The target was the transcription antitermination protein NusB from Waddlia chondrophila: MIQMAVPQQKIREIVFQLLYGHDWHSPEKEAFHTFLSKEAKISKKVILEAQERVDLIRGREKELDQLIGESAKSYAFDRIPRVERNILRLGIYELLFDEQIPPKVAIAEAIRLGRKFSTPESATFINAIMDELYQKRCTPQVKDE

The starting design was a 90-residue minibinder: MKKLSKEEVLKLLSRIADLASKVVPAFSPEFLFNVLFVVLMDGYEDGEMTLKDVKKYAKKALKELLEAAGLDDPEIIKKIKKVIDEVDDQ

Predicted structure:
Amino acid sequence: MIQMAVPQQKIREIVFQLLYGHDWHSPEKEAFHTFLSKEAKISKKVILEAQERVDLIRGREKELDQLIGESAKSYAFDRIPRVERNILRLGIYELLFDEQIPPKVAIAEAIRLGRKFSTPESATFINAIMDELYQKRCTPQVKDE
Amino acid sequence: MKKLSKEEVLKLLSRIADLASKVVPAFSPEFLFNVLFVVLMDGYEDGEMTLKDVKKYAKKALKELLEAAGLDDPEIIKKIKKVIDEVDDQ
């Protein structure tokens, strides 16, 4: 059977869904992978590759959470809803730690996920965080005042 | 028929997950909530679902999960559907 190409946007959605599922044990993880494979009509191999990317993102979770907290300024990290938190973890990973993803793509995709899985208000919040980090870390004119 | 806010739907999913975890102890309430969230909240438009709609889609999602897990004993599926049917919008 010929393996079908899967759009990057769909893979990113799978990565987010797996991140949202945070730290499941083996029986639940296997069941969820099989469930997503059937629901999305995507091969189990692609799901497992997405899981490997999730593991890389979780390996930087402390650093990603610190960056979120810095950009949210006085907004407490624990008050950020779970959906937005995991979209930001993925988006910031892509923005700062995946050289294959253009920064503007990382921002646009984080906003798209916010609209798809949450609300327009959440997407606006995500945009503000991502843009702040982009300006501070990805441009020569960092907001250093 | 009353249309539910996103917040009301999320509360119902949490209750459904709690009740369903008692039928299938292999799955935590947190896991079941995540499965329901992924299916029902993907592209959800606010105010588009009634209580009956939430129950319908939750039954479908959990049945499909049980099939994926090899835990799709008809008696388990029947118990899951019964538990979901007993949920109210309180």

The site on the target was mostly helical, with an aromatic surface that included Phe16, Tyr20, Trp24, Phe32, Phe35 and Phe117, along with charged residues such as Lys10, Glu13, Glu28, Lys38, Glu39 and Lys116. The binder met it mainly through its second helix, helped by the preceding loop and the third helix. All structures and effects on binding described here were computed, and none was measured.

The first step, V38I/K60R, increased predicted affinity. In the binder's second helix, Val38 had rested against the target's Gln17 and Phe32. The larger Ile38 kept Phe32, reached Phe16, Tyr20 and Phe117, and made a backbone hydrogen bond to Gln17. In the third helix, Lys60 had lacked a stable partner, whereas Arg60 formed a salt bridge with the target's Glu39. Either change could have helped, and together they apparently outweighed the loss of hydrogen bonds from the binder's Ser28 to the target's Glu28. This design became the parent sequence.

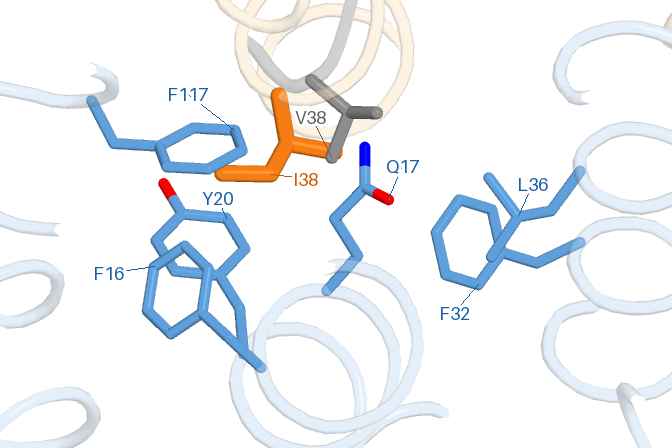
V38I is shown with target residues including Phe16, Tyr20, Phe32 and Phe117, with the old side chain in gray, the new one in orange and the target's residues in blue. Each close-up shows one of several predicted models, with close polar atoms joined by dashes; a bond that most other predictions lack is treated as absent in the text.

The next step, E64T, was computed to be favorable. Glu64, in the binder's third helix, had lain against the target's Phe35 and Lys38, but with its negative charge close to Glu39. The neutral threonine kept the packing, so relief of charge repulsion was the likely benefit, even though a salt bridge from the binder's Glu67 to Lys38 disappeared. Thr64 was carried forward.

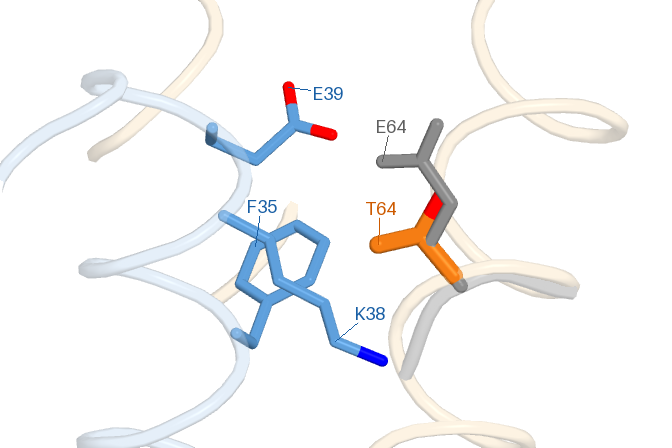
E64T is shown beside the target's Phe35, Lys38 and Glu39.

With D42G, predicted affinity decreased sharply. Asp42, in the binder's second helix, had formed salt bridges with the target's Lys10 and Lys116 and packed against Lys116 and Phe117. Glycine offered only a backbone hydrogen bond to Lys116. The ion pairs were evidently worth more than any repulsion between the aspartate and the target's nearby Glu13, and glycine may also have loosened the helix. The parent sequence was kept.

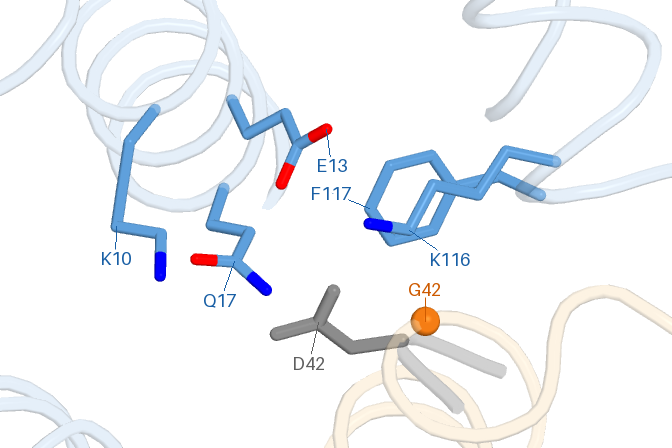
D42G is shown with the target's Lys10, Glu13, Lys116 and Phe117.

The pair L10K/F31L lowered predicted affinity and was discarded. Position 10, in the binder's first helix, had no lasting contact with the target in either form. In the second helix, Leu31 touched the same target residues as Phe31 had, Trp24, Glu28 and Phe32, but the binder's Asn34 lost its hydrogen bond to Tyr20 and its Val35 left Trp24. Leucine may have filled this aromatic corner less well than a flat ring, although an indirect effect of Lys10 could not be excluded.

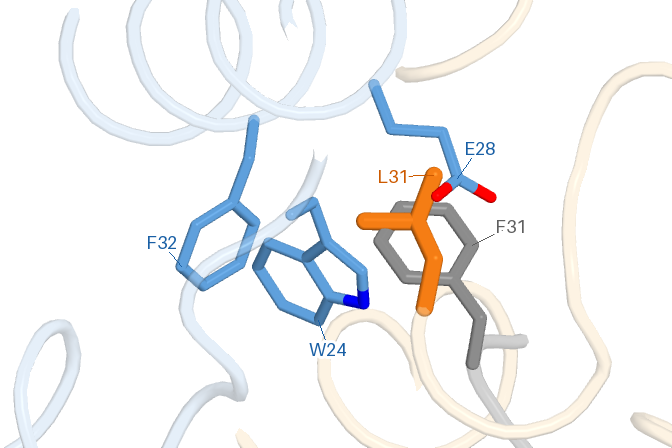
F31L is shown with the target's Trp24, Glu28 and Phe32.

Predicted affinity was higher after A26E/N34F. Position 26, in the binder's loop, only grazed the target's Glu28 before and after. In the second helix, Asn34 had hydrogen-bonded to the target's Tyr20 and leaned on Tyr20 and Trp24. Phe34 gave up the hydrogen bond but lay against Gln17, Tyr20, Trp24 and Phe32. Burying a ring among aromatic side chains was the more plausible source of the gain, though it was not tested alone. Both mutations entered the parent sequence.

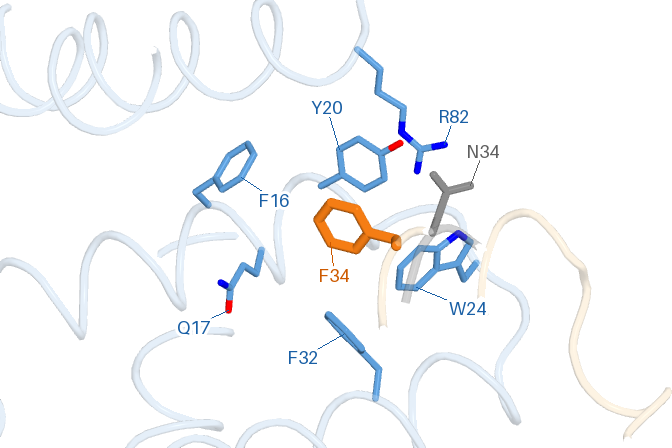
N34F is shown with target residues including Gln17, Tyr20, Trp24 and Phe32.

F37I/A68H was computed to be strongly unfavorable. Position 37, in the binder's second helix, touched the target's Phe117 as either residue. In the third helix, Ala68 had sat against the target's Thr34, Phe35 and Lys38. Histidine gained a hydrogen bond to Glu39 but lost Phe35, while the binder's Val35 came away from Phe32 and its Ile38 from Phe35. The bulkier residue may have disturbed a close fit, or the ring at 37 may have been missed. Neither mutation was kept.

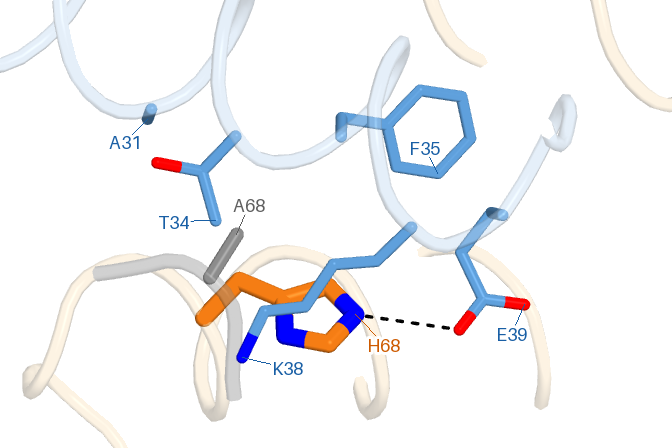
A68H is shown with the target's Thr34, Phe35, Lys38 and Glu39.

After F31Y/M41F, both in the binder's second helix, predicted affinity was much lower. Tyr31 lost the packing that phenylalanine had made with the target's Trp24 and Glu28, and only brushed Phe32. Phe41 lost methionine's contact with the target's Phe117 and scarcely reached Lys116. The binder's loop also let go of Glu28 and Ala31. Both replacements were larger yet packed less, suggesting a poor fit for one or both, and the parent sequence stood.

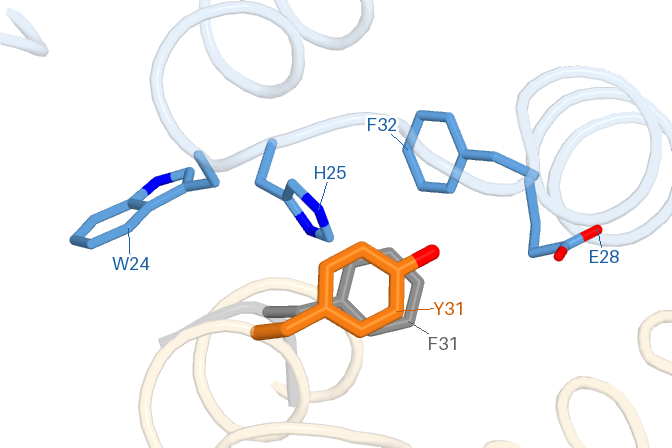
F31Y is shown with the target's Trp24, His25, Glu28 and Phe32.

V39K/A68Y caused a large decrease in predicted affinity. In the binder's second helix, Val39 had packed against the target's Phe35 and Glu39. Lys39 kept Phe35 and formed a salt bridge with Glu39, but the existing bridge from the binder's Arg60 was lost, so one ion pair merely replaced another. Tyr68 touched the same residues as alanine had, while the binder's Ile38 lost Phe35 and its Thr64 lost Lys38. Crowding by either larger side chain was a possible cause, and the pair was dropped.

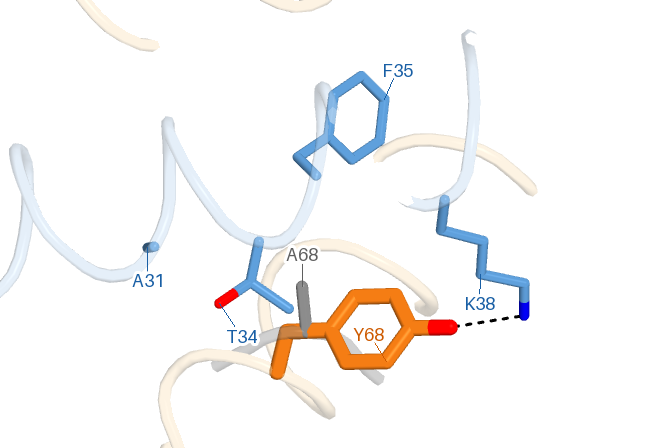
A68Y is shown with the target's Ala31, Thr34, Phe35 and Lys38.

The step V35A/L65F was also computed to be very unfavorable. Val35, in the binder's second helix, had touched the target's Phe32 and Phe35, whereas alanine reached only Phe35. In the third helix, Phe65 kept leucine's contact with Phe35 and added the target's Ala31, but the Arg60 salt bridge was lost. The added bulk at 65 did not seem to make up for the missing methyl groups at 35, and may have done harm itself. Both mutations were set aside.

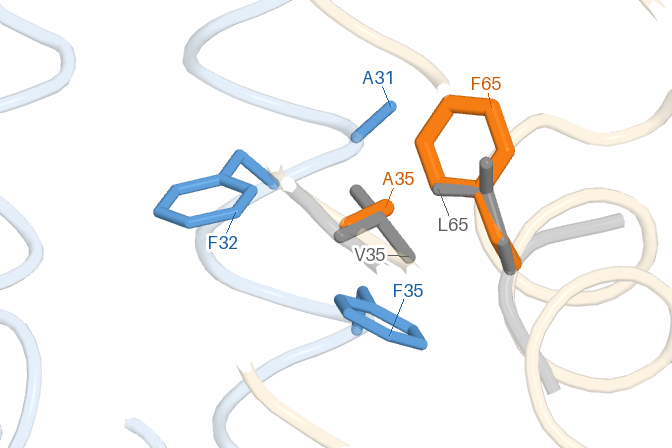
L65F and V35A are shown with the target's Ala31, Phe32 and Phe35.

Predicted affinity fell steeply with F27A/R60E. Phe27, in the binder's loop, had covered the target's Glu28 and Ala31, and alanine made no steady contact in its place. Glu60 could not pair with the like-charged Glu39 of the target as arginine had. Since each mutation removed an interaction, their shares could not be separated. The parent sequence was unchanged.

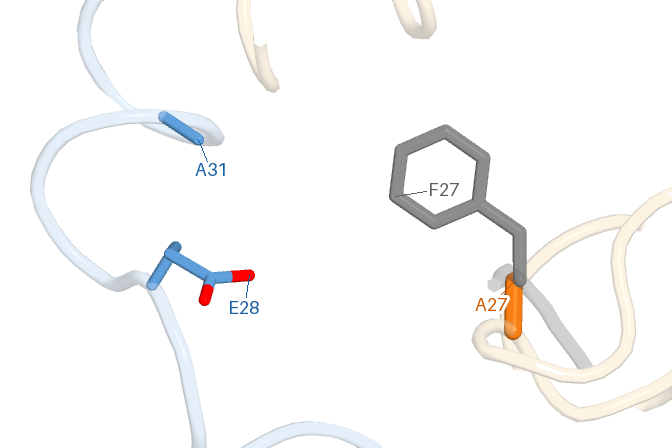
F27A is shown with the target's Glu28 and Ala31.

L51K/T64D, in the binder's third helix, decreased predicted affinity and was not retained. Neither residue at 51 engaged the target. Asp64 kept threonine's contact with the target's Phe35 but lost Lys38 and returned a negative charge to the neighborhood of Glu39, and the Arg60 salt bridge disappeared. This agreed with E64T in suggesting that an acid was unwelcome here, although Lys51 may have contributed.

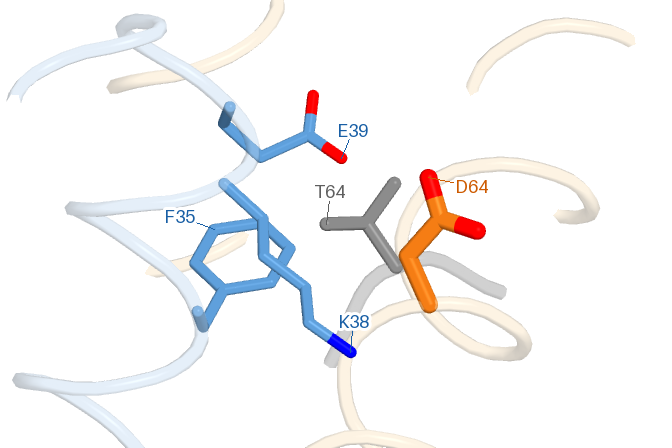
T64D is shown with the target's Phe35, Lys38 and Glu39.

For F31H/R60K, predicted affinity was far lower. The binder's smaller, more polar His31 kept only Trp24 of phenylalanine's target partners, and the neighboring loop lost contacts with Glu28 and Ala31. Lys60, as in the starting design, made no steady contact. Positive charge alone thus seemed insufficient to engage the target's Glu39 from this position, perhaps because arginine reaches farther and offers more hydrogen bond donors. Both mutations were discarded.

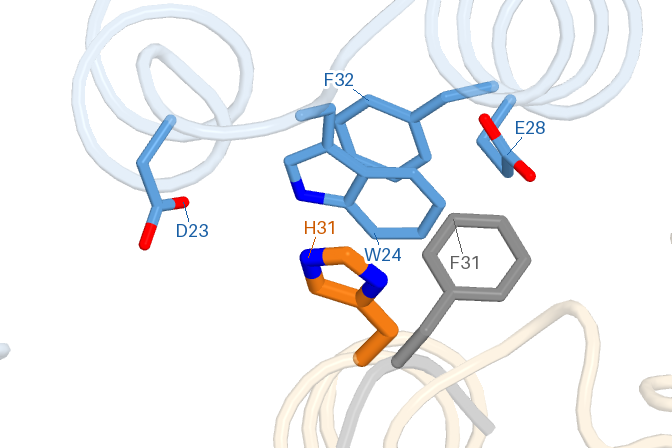
F31H is shown with the target's Asp23, Trp24, Glu28 and Phe32.

V35A/A69V was computed to be highly unfavorable, leaving the parent sequence in place. The binder's Ala35 again failed to reach the target's Phe32. In the third helix, Val69 packed against the target's Ala31, which Ala69 had only skimmed, but the binder's Phe27 lost that same partner and Ser28 lost its hydrogen bonds to Glu28. Two poor predictions sharing V35A pointed to a role for the valine, though both also added bulk near Ala31.

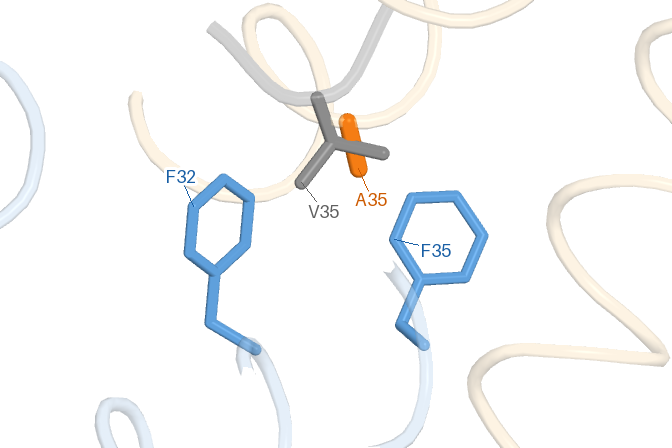
V35A is shown with the target's Phe32 and Phe35.

With V9I/Y44L, predicted affinity increased. Neither position, in the binder's first and second helices respectively, had a steady target contact before or after. Elsewhere, the binder's Ile38 regained the target's Phe117, and its Glu45 came near the like-charged Glu13. These contacts did not clearly explain the gain, which may have reflected adjusted packing within the binder. Both mutations joined the parent sequence.

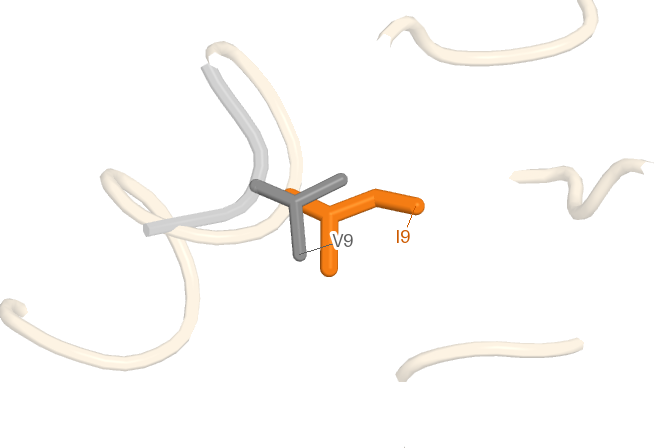
V9I is shown, with no target residue near enough to be drawn.

The combination F31Y/A68V reduced predicted affinity greatly and was not kept. The binder's Tyr31 again left Trp24, Glu28 and Phe32, this time resting against the target's Ser26, and the loop again lost contacts with Glu28 and Ala31. Val68 kept alanine's partners and added Ala31. The repeated displacement suggested that tyrosine's hydroxyl was poorly accommodated, although crowding at 68 remained possible.

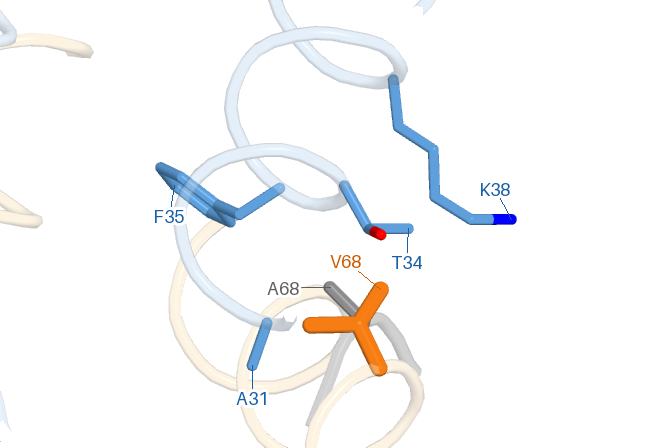
A68V is shown with the target's Ala31, Thr34, Phe35 and Lys38.

D42R produced a large drop in predicted affinity. The binder's salt bridges to Lys10 and Lys116 vanished, and the arginine put a positive charge near the target's Lys10 without pairing with Glu13. Together with D42G, this indicated that the two lysines set the preference at this position. Asp42 was retained.

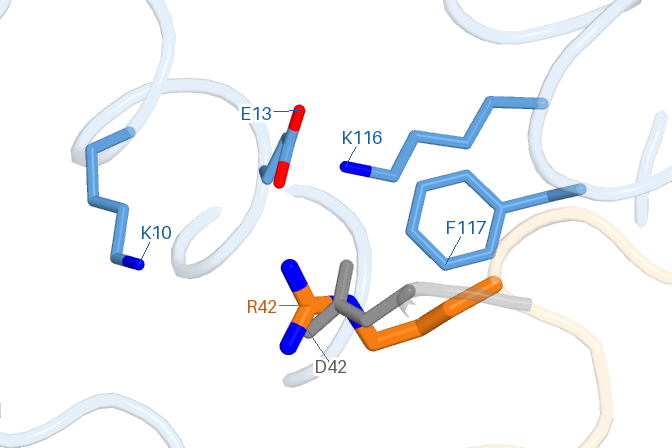
D42R is shown with the target's Lys10, Glu13, Lys116 and Phe117.

The best design carried V9I/A26E/N34F/V38I/Y44L/K60R/E64T. Its interface was modelled with confidence, and its predicted affinity was much higher than that of the starting design.

Its sequence was: MKKLSKEEILKLLSRIADLASKVVPEFSPEFLFFVLFIVLMDGLEDGEMTLKDVKKYAKRALKTLLEAAGLDDPEIIKKIKKVIDEVDDQ

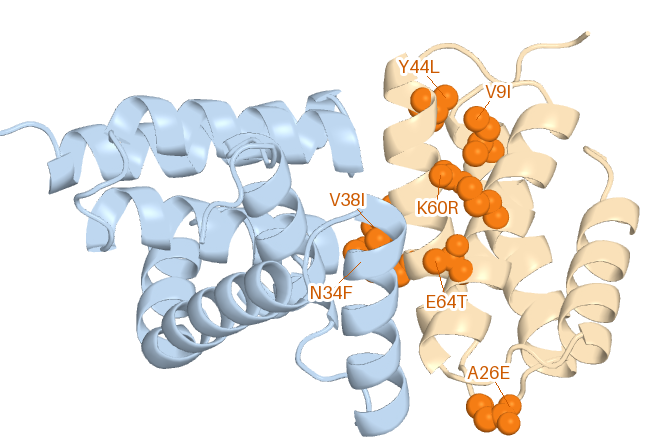
The final complex is shown with the target in pale blue, the binder in pale orange and the side chains that differ from the start as orange spheres.

Overall, the predictions favored a hydrophobic second helix laid across the target's aromatic surface. The binder's Phe31 and Phe34 met Trp24 and Phe32, Val35 and Ile38 packed on Phe32, and Phe37, Ile38 and Met41 covered Phe117. Val35, Val39, Thr64, Leu65 and a small Ala68 gathered around the target's Phe35, while the loop's Phe27 and Ser28 held Glu28. Around this core, the predictions favored an acid at binder position 42 facing Lys10 and Lys116, and an arginine at 60 and a neutral residue at 64 near Glu39.

The clearest features to avoid, each supported by a single mutation, were loss or reversal of the charge at 42 and an acid at 64. The predictions also disfavored designs that replaced Phe31, trimmed Phe27 or Val35, or enlarged Ala68, although those mutations were only ever tested in pairs.